Antibody edits against a Streptomyces ANTAR domain-containing protein

A tryptophan on a short helical stretch, followed by a proline and a tyrosine, was the landmark of this site on an ANTAR domain-containing protein from Streptomyces. Nearby lay an arginine-bearing loop and helices carrying leucines, glutamines and a glutamate. The binder was an antibody Fv. Every structure and outcome here reflects a computer prediction, not a laboratory measurement.

Target sequence: MPIDAAAHFPIERQYVAIERDDLLKKIAGLEKEVGQLRQALVSHAVIDQAIGMVITHGRLLPDQGWDVLRTVSQNTNTKVRLIAEQIVQWPYSGRLPQDIQQALEAALARA

Starting antibody: VH: QITLKESGPTLVKPTQTLTLTCTVSGFSLTLYHIHWIRQPPGKALEWLGVIAMAGDTKYNAAFMSRLTITKDNSKNQVVLTMNNMDPVDTATYYCARNEGFIPTLAYWGQGTLVTVSS VL: DIQMTQSPSSLSASVGDRVTITCKASQDIRAWLAWYQQKPGKAPKLLIYDASKRFTGVPDRFSGSGYGTDFTFTISSLQPEDIATYFCQQVKDDPETFGQGTKLEIK

Heavy and light chain residues carry the prefixes H: and L:, and residues without a prefix belong to the target. Numbering is sequential along each chain. Each mutant was built on the best design so far, called the baseline.

Mutant 1. L:Asp93Glu lengthened an acidic side chain in CDR-L3 that only grazed Arg95. Adding it was predicted to leave binding about the same, and it was not kept. The glutamate also stayed at the margin of Arg95, so the extra reach apparently offered little.

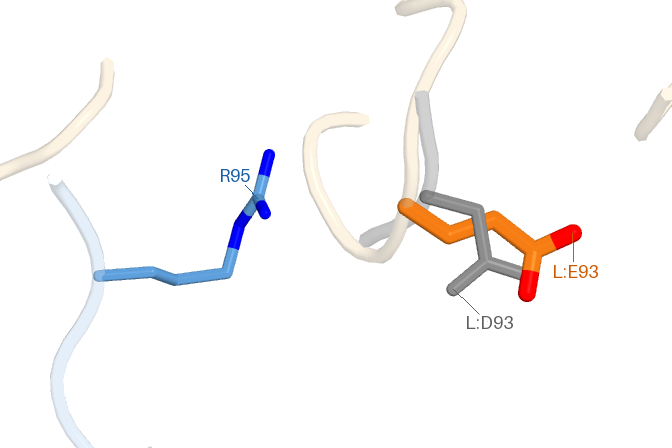
L:Asp93Glu beside Arg95, with the old side chain in gray, the new one in orange and the target residue in blue. Only one of the repeated predictions is pictured each time, with dashes for its possible hydrogen bonds; some don't hold up in repeat predictions, and the text doesn't count them.

Mutant 2. L:Arg30Glu reversed the charge of a CDR-L1 residue that rested against Gln98. According to the prediction, this variant bound better, and it became the baseline. The glutamate hardly reached Gln98, while H:Pro103 settled against Trp90 elsewhere. With no new salt bridge or hydrogen bond, the contacts did not clearly explain the gain.

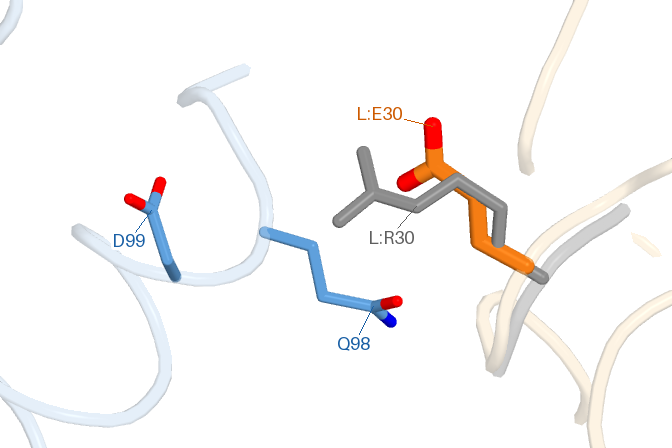
L:Arg30Glu with target residues Gln98 and Asp99.

Mutant 3. H:Asp56Asn neutralized a CDR-H2 residue lying against Tyr92, and H:Ile102Val shortened a CDR-H3 residue touching Glu105. Predicted binding with the pair held level, so the baseline stayed. The asparagine added a hydrogen bond to the Tyr92 backbone, the valine shifted to Gln101, and H:Pro103 left Trp90. These small changes may have offset one another.

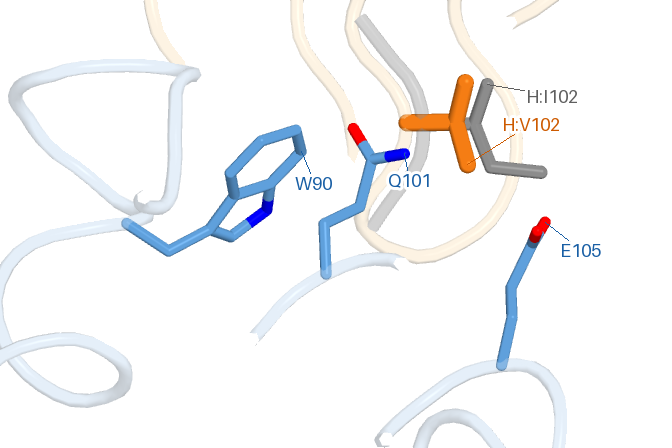
H:Ile102Val with target residues Trp90, Gln101 and Glu105.

Mutant 4. H:Gly100Thr placed a side chain in CDR-H3 where glycine had skimmed His57 and Trp90. The edit was expected to weaken binding and was dropped. Threonine pressed against His57 and H:Ile102 reached Gln101, but H:Asp56 lost its packing with Tyr92, as did H:Pro103 with Trp90. A branched residue may have disturbed a loop shape that flexible glycine allowed.

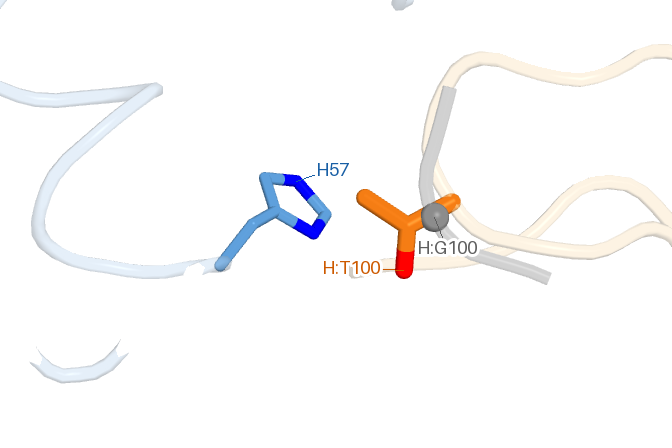
H:Gly100Thr beside target residue His57.

Mutant 5. H:Ala52His enlarged a CDR-H2 residue touching Tyr92, while H:Ile102Val again trimmed the side chain on Glu105. In the prediction, this variant bound much like the baseline, and it was not adopted. Histidine contacted Tyr92 and Ser93 and hydrogen-bonded to the Tyr92 backbone, valine stayed on Glu105, and H:His33 gained a hydrogen bond to Trp90. H:Lys58 escaped the like charge of Arg95 but lost its bond to the Ser93 backbone, and H:Pro103 left Trp90, suggesting an even trade.

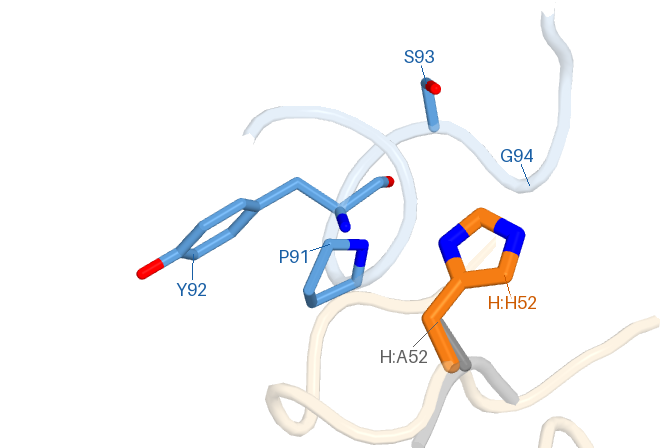
H:Ala52His with target residues Pro91, Tyr92, Ser93 and Gly94.

Mutant 6. H:Asn98Asp put a charge on a CDR-H3 residue at the edge of Trp90, and L:Lys92Arg replaced a CDR-L3 residue whose backbone hydrogen-bonded to Arg95. Modelled binding worsened greatly, and both edits were discarded. The antibody could not be placed reliably on the target, so contacts offered no explanation. A partly buried carboxylate might have been costly, but neither edit was tested alone.

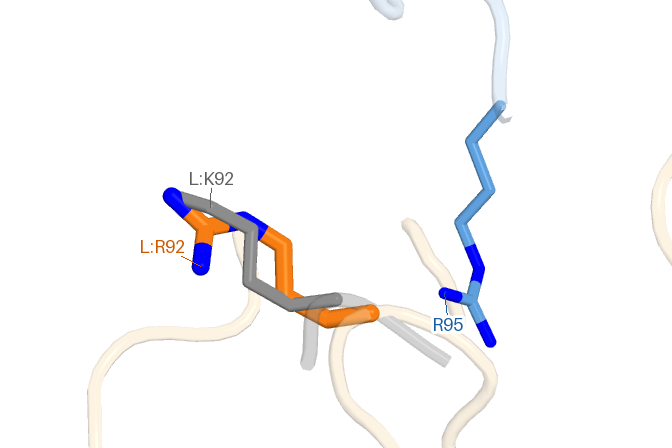
L:Lys92Arg beside target residue Arg95.

Mutant 7. H:Phe101Ile replaced a CDR-H3 ring nestled among Met53, Val54, His57, Ile87, Trp90, Leu96, Leu104 and Leu108. This edit was predicted to make binding far weaker and was rejected. Isoleucine kept Trp90, Leu96 and Leu104 and touched Glu105, but missed the rest. H:His33 and H:Pro103 also lost their packing with Trp90, and L:Trp32 with Gln101. Hydrophobicity alone seemed insufficient: this largely nonpolar pocket probably needed the length and flat face of the ring.

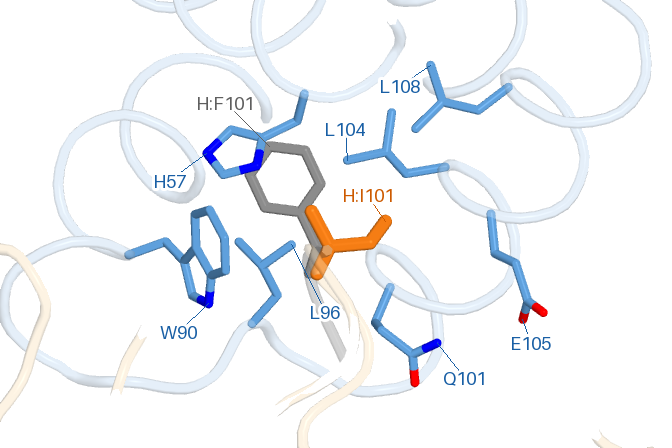
H:Phe101Ile among target residues His57, Trp90, Leu96, Gln101, Leu104, Glu105 and Leu108.

Mutant 8. H:Met53Val shortened a CDR-H2 residue lying on Trp90 and Pro91, and L:Trp32Thr removed a CDR-L1 ring spanning Gln98 and Gln101. As modelled, the variant bound about as well as the baseline, which was retained. Valine kept the packing and added a backbone hydrogen bond with Pro91. Threonine held only Gln98, but H:Pro103 moved from Trp90 to Gln101, perhaps compensating for the missing ring.

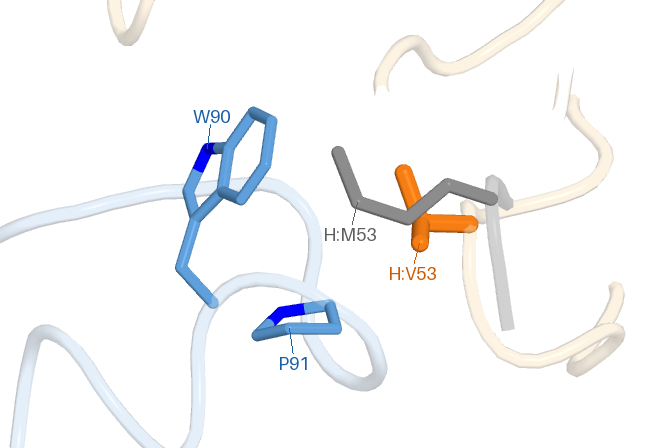
H:Met53Val with target residues Trp90 and Pro91.

Mutant 9. L:Asp93Glu returned, now alongside L:Glu30, with the aspartate still on the fringe of Arg95. Computed binding held steady, and the edit was left out. Glutamate again made only glancing contact, consistent with a peripheral position.

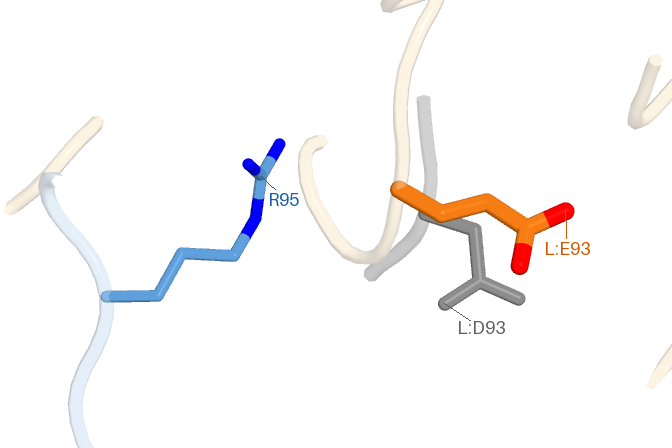
L:Asp93Glu beside target residue Arg95.

Mutant 10. H:Ala52His and H:Asp56Asn, both at residues touching Tyr92, were combined with H:Ile102Val beside Glu105 and L:Asp93Glu at the edge of Arg95. Adding all four was predicted to tighten binding, and they entered the baseline. Histidine and asparagine each hydrogen-bonded to the Tyr92 backbone and lay against that residue, with histidine also reaching Ser93. The valine and glutamate made only faint contacts. The H:Leu31 backbone bonded to His57, while H:Lys58 withdrew from Ser93 and Arg95, and H:Pro103 from Trp90. A joint grip on Tyr92 was a plausible cause, though none of these edits had helped earlier and none could be credited alone.

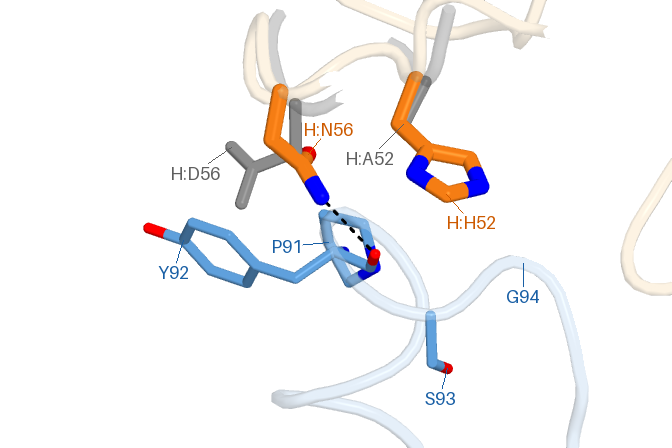
H:Ala52His and H:Asp56Asn with target residues Pro91, Tyr92, Ser93 and Gly94.

Mutant 11. H:Leu31Gly stripped a CDR-H1 residue that touched Thr56 and bonded through its backbone to His57. L:Ala31Ser and L:Val91Ala changed residues whose backbones bonded to Gln98 and Arg95, respectively, and L:Asp94Thr replaced a salt-bridge partner of Arg95. According to the prediction, this variant bound worse, so the baseline stood. The light chain backbone bonds survived, serine added hydrogen bonds to Gln98 and Gln102, and L:Lys53 paired with Glu105. Glycine and threonine, however, scarcely met the target. Losing the leucine contacts, the Arg95 salt bridge or both probably outweighed the additions.

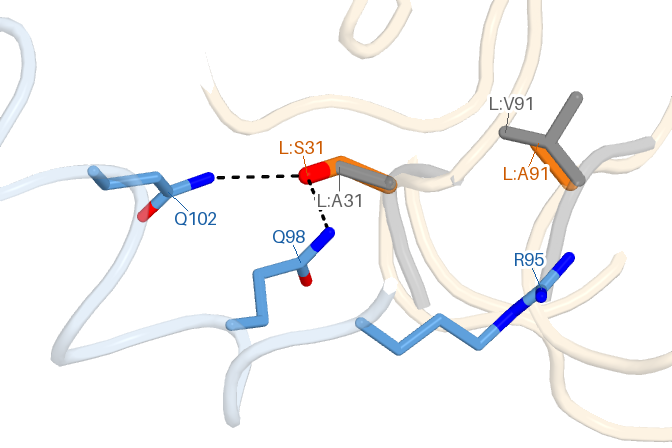
L:Ala31Ser and L:Val91Ala with target residues Arg95, Gln98 and Gln102.

Mutant 12. H:Tyr32His altered a CDR-H1 ring resting on His57, and H:Glu99Lys reversed the charge of a CDR-H3 residue with no lasting target contact. Predicted binding improved, and both edits were carried forward. Histidine only brushed His57, whereas lysine formed a salt bridge with Glu105. Replacing an acid with a base near that glutamate was the likelier source of the gain, although the edits were never separated.

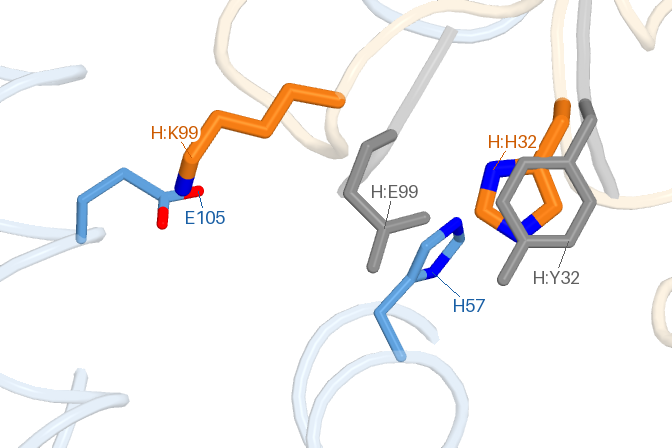
H:Tyr32His and H:Glu99Lys with target residues His57 and Glu105.

Mutant 13. H:Ala54Ile and H:Asn56Val brought branched nonpolar side chains into CDR-H2. The alanine had touched Pro91 and Tyr92 and shared a backbone hydrogen bond with Pro91, while the asparagine had bonded to the Tyr92 backbone. Adding the pair was expected to weaken binding, and it was set aside. Isoleucine kept the packing, but those hydrogen bonds vanished, valine hardly met Tyr92, and H:His52 no longer lay against it. This stretch appeared to favor close polar pairing over added bulk.

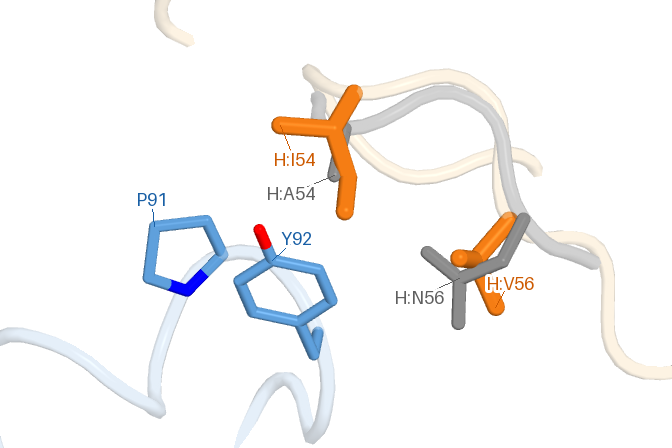
H:Ala54Ile and H:Asn56Val with target residues Pro91 and Tyr92.

Mutant 14. H:Phe101Asn replaced the ring then contacting His57, Trp90, Leu96, Leu104 and Leu108. With it came L:Glu30Gln at the edge of Gln98, L:Trp32Leu over Gln98 and Gln101, and L:Lys92Gln at a backbone bond to Arg95. In the prediction, the variant bound far worse than the baseline and was dropped. Asparagine retained only Leu104. Both new CDR-L1 residues touched Gln98, leucine missed Gln101, and the Arg95 bond persisted. A small polar residue in the nonpolar pocket was the leading suspect, given mutant 7, though the other edits may have contributed.

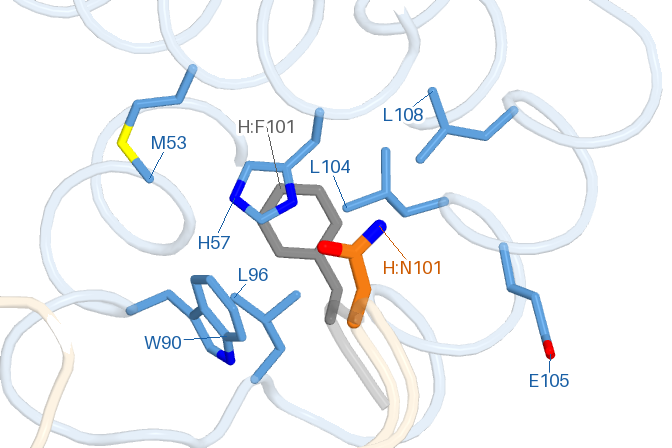
H:Phe101Asn among target residues Met53, His57, Trp90, Leu96, Leu104, Glu105 and Leu108.

Mutant 15. L:Glu30Asp shortened the acid that skirted Gln98. Computed binding held, and glutamate remained in the baseline. Aspartate made equally slight contact, suggesting that the gain in mutant 2 owed more to charge or to removing arginine than to a precise fit.

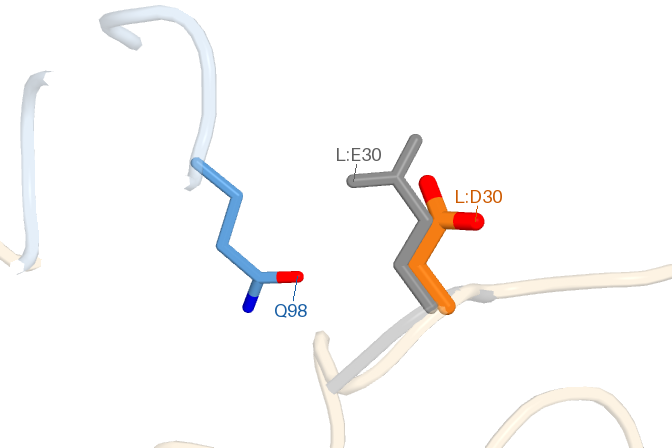
L:Glu30Asp beside target residue Gln98.

Mutant 16. H:His52Ile replaced a hydrogen-bond partner of Tyr92, H:Phe101Ile changed the pocket residue again, L:Glu30Trp added bulk near Gln98, and L:Trp32Asn removed the ring over Gln98 and Gln101. Together they were predicted to make binding much weaker, and none was kept. L:Trp30 lay against Gln98 and L:Asn32 hydrogen-bonded to it, while H:Ile52 touched Tyr92 and Gly94 without the backbone bond. H:Ile101 met Trp90, Gln101 and Leu104 but missed His57, Leu96 and Leu108. An underfilled pocket probably explained much of the loss, since that edit had been damaging alone.

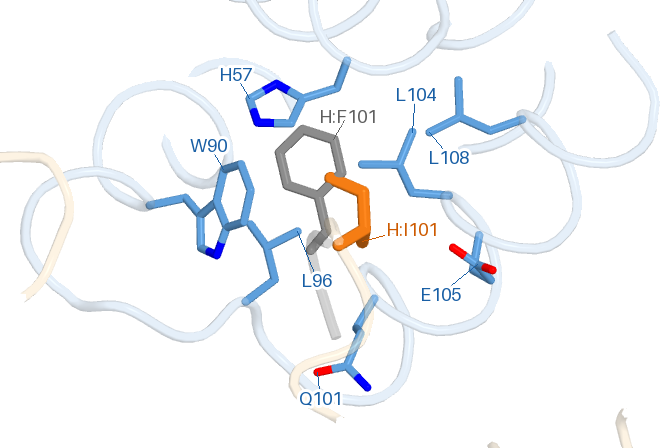
H:Phe101Ile among target residues His57, Trp90, Leu96, Gln101, Leu104, Glu105 and Leu108.

The best design overall was mutant 12, which carried H:Tyr32His, H:Ala52His, H:Asp56Asn, H:Glu99Lys, H:Ile102Val, L:Arg30Glu and L:Asp93Glu. It was predicted to bind far better than the starting antibody, with a confidently modelled interface.

Final antibody: VH: QITLKESGPTLVKPTQTLTLTCTVSGFSLTLHHIHWIRQPPGKALEWLGVIHMAGNTKYNAAFMSRLTITKDNSKNQVVLTMNNMDPVDTATYYCARNKGFVPTLAYWGQGTLVTVSS VL: DIQMTQSPSSLSASVGDRVTITCKASQDIEAWLAWYQQKPGKAPKLLIYDASKRFTGVPDRFSGSGYGTDFTFTISSLQPEDIATYFCQQVKEDPETFGQGTKLEIK

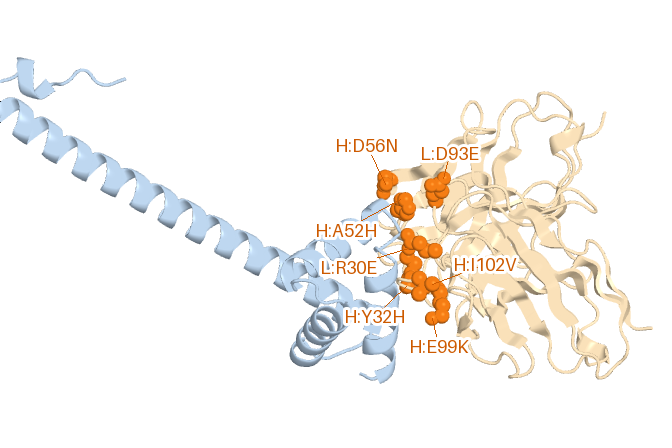
The whole final complex, with the target in pale blue, the antibody in pale orange and the side chains that differ from the start as orange spheres.

Above all, the predictions favored phenylalanine at H:101, filling the pocket lined by His57, Trp90, Leu96, Leu104 and Leu108. Along Pro91 and Tyr92 they favored a small residue at H:54, with histidine at H:52 and asparagine at H:56 together bonding to the target backbone. The preferred charges were a lysine at H:99 facing Glu105, acids at L:94 and L:96 around Arg95, and either acid in place of arginine at L:30. H:Leu31 covered Thr56, while smaller residues at H:53 and L:32 were tolerated as a pair. Several of these preferences rested on grouped edits and were correspondingly less certain.

The predictions disfavored isoleucine or asparagine at H:101, threonine in place of H:Gly100, branched nonpolar residues at H:54 and H:56 together, and the pairing of H:Asn98Asp with L:Lys92Arg. Extra contacts around Gln98 did not rescue mutants that gave up interactions elsewhere.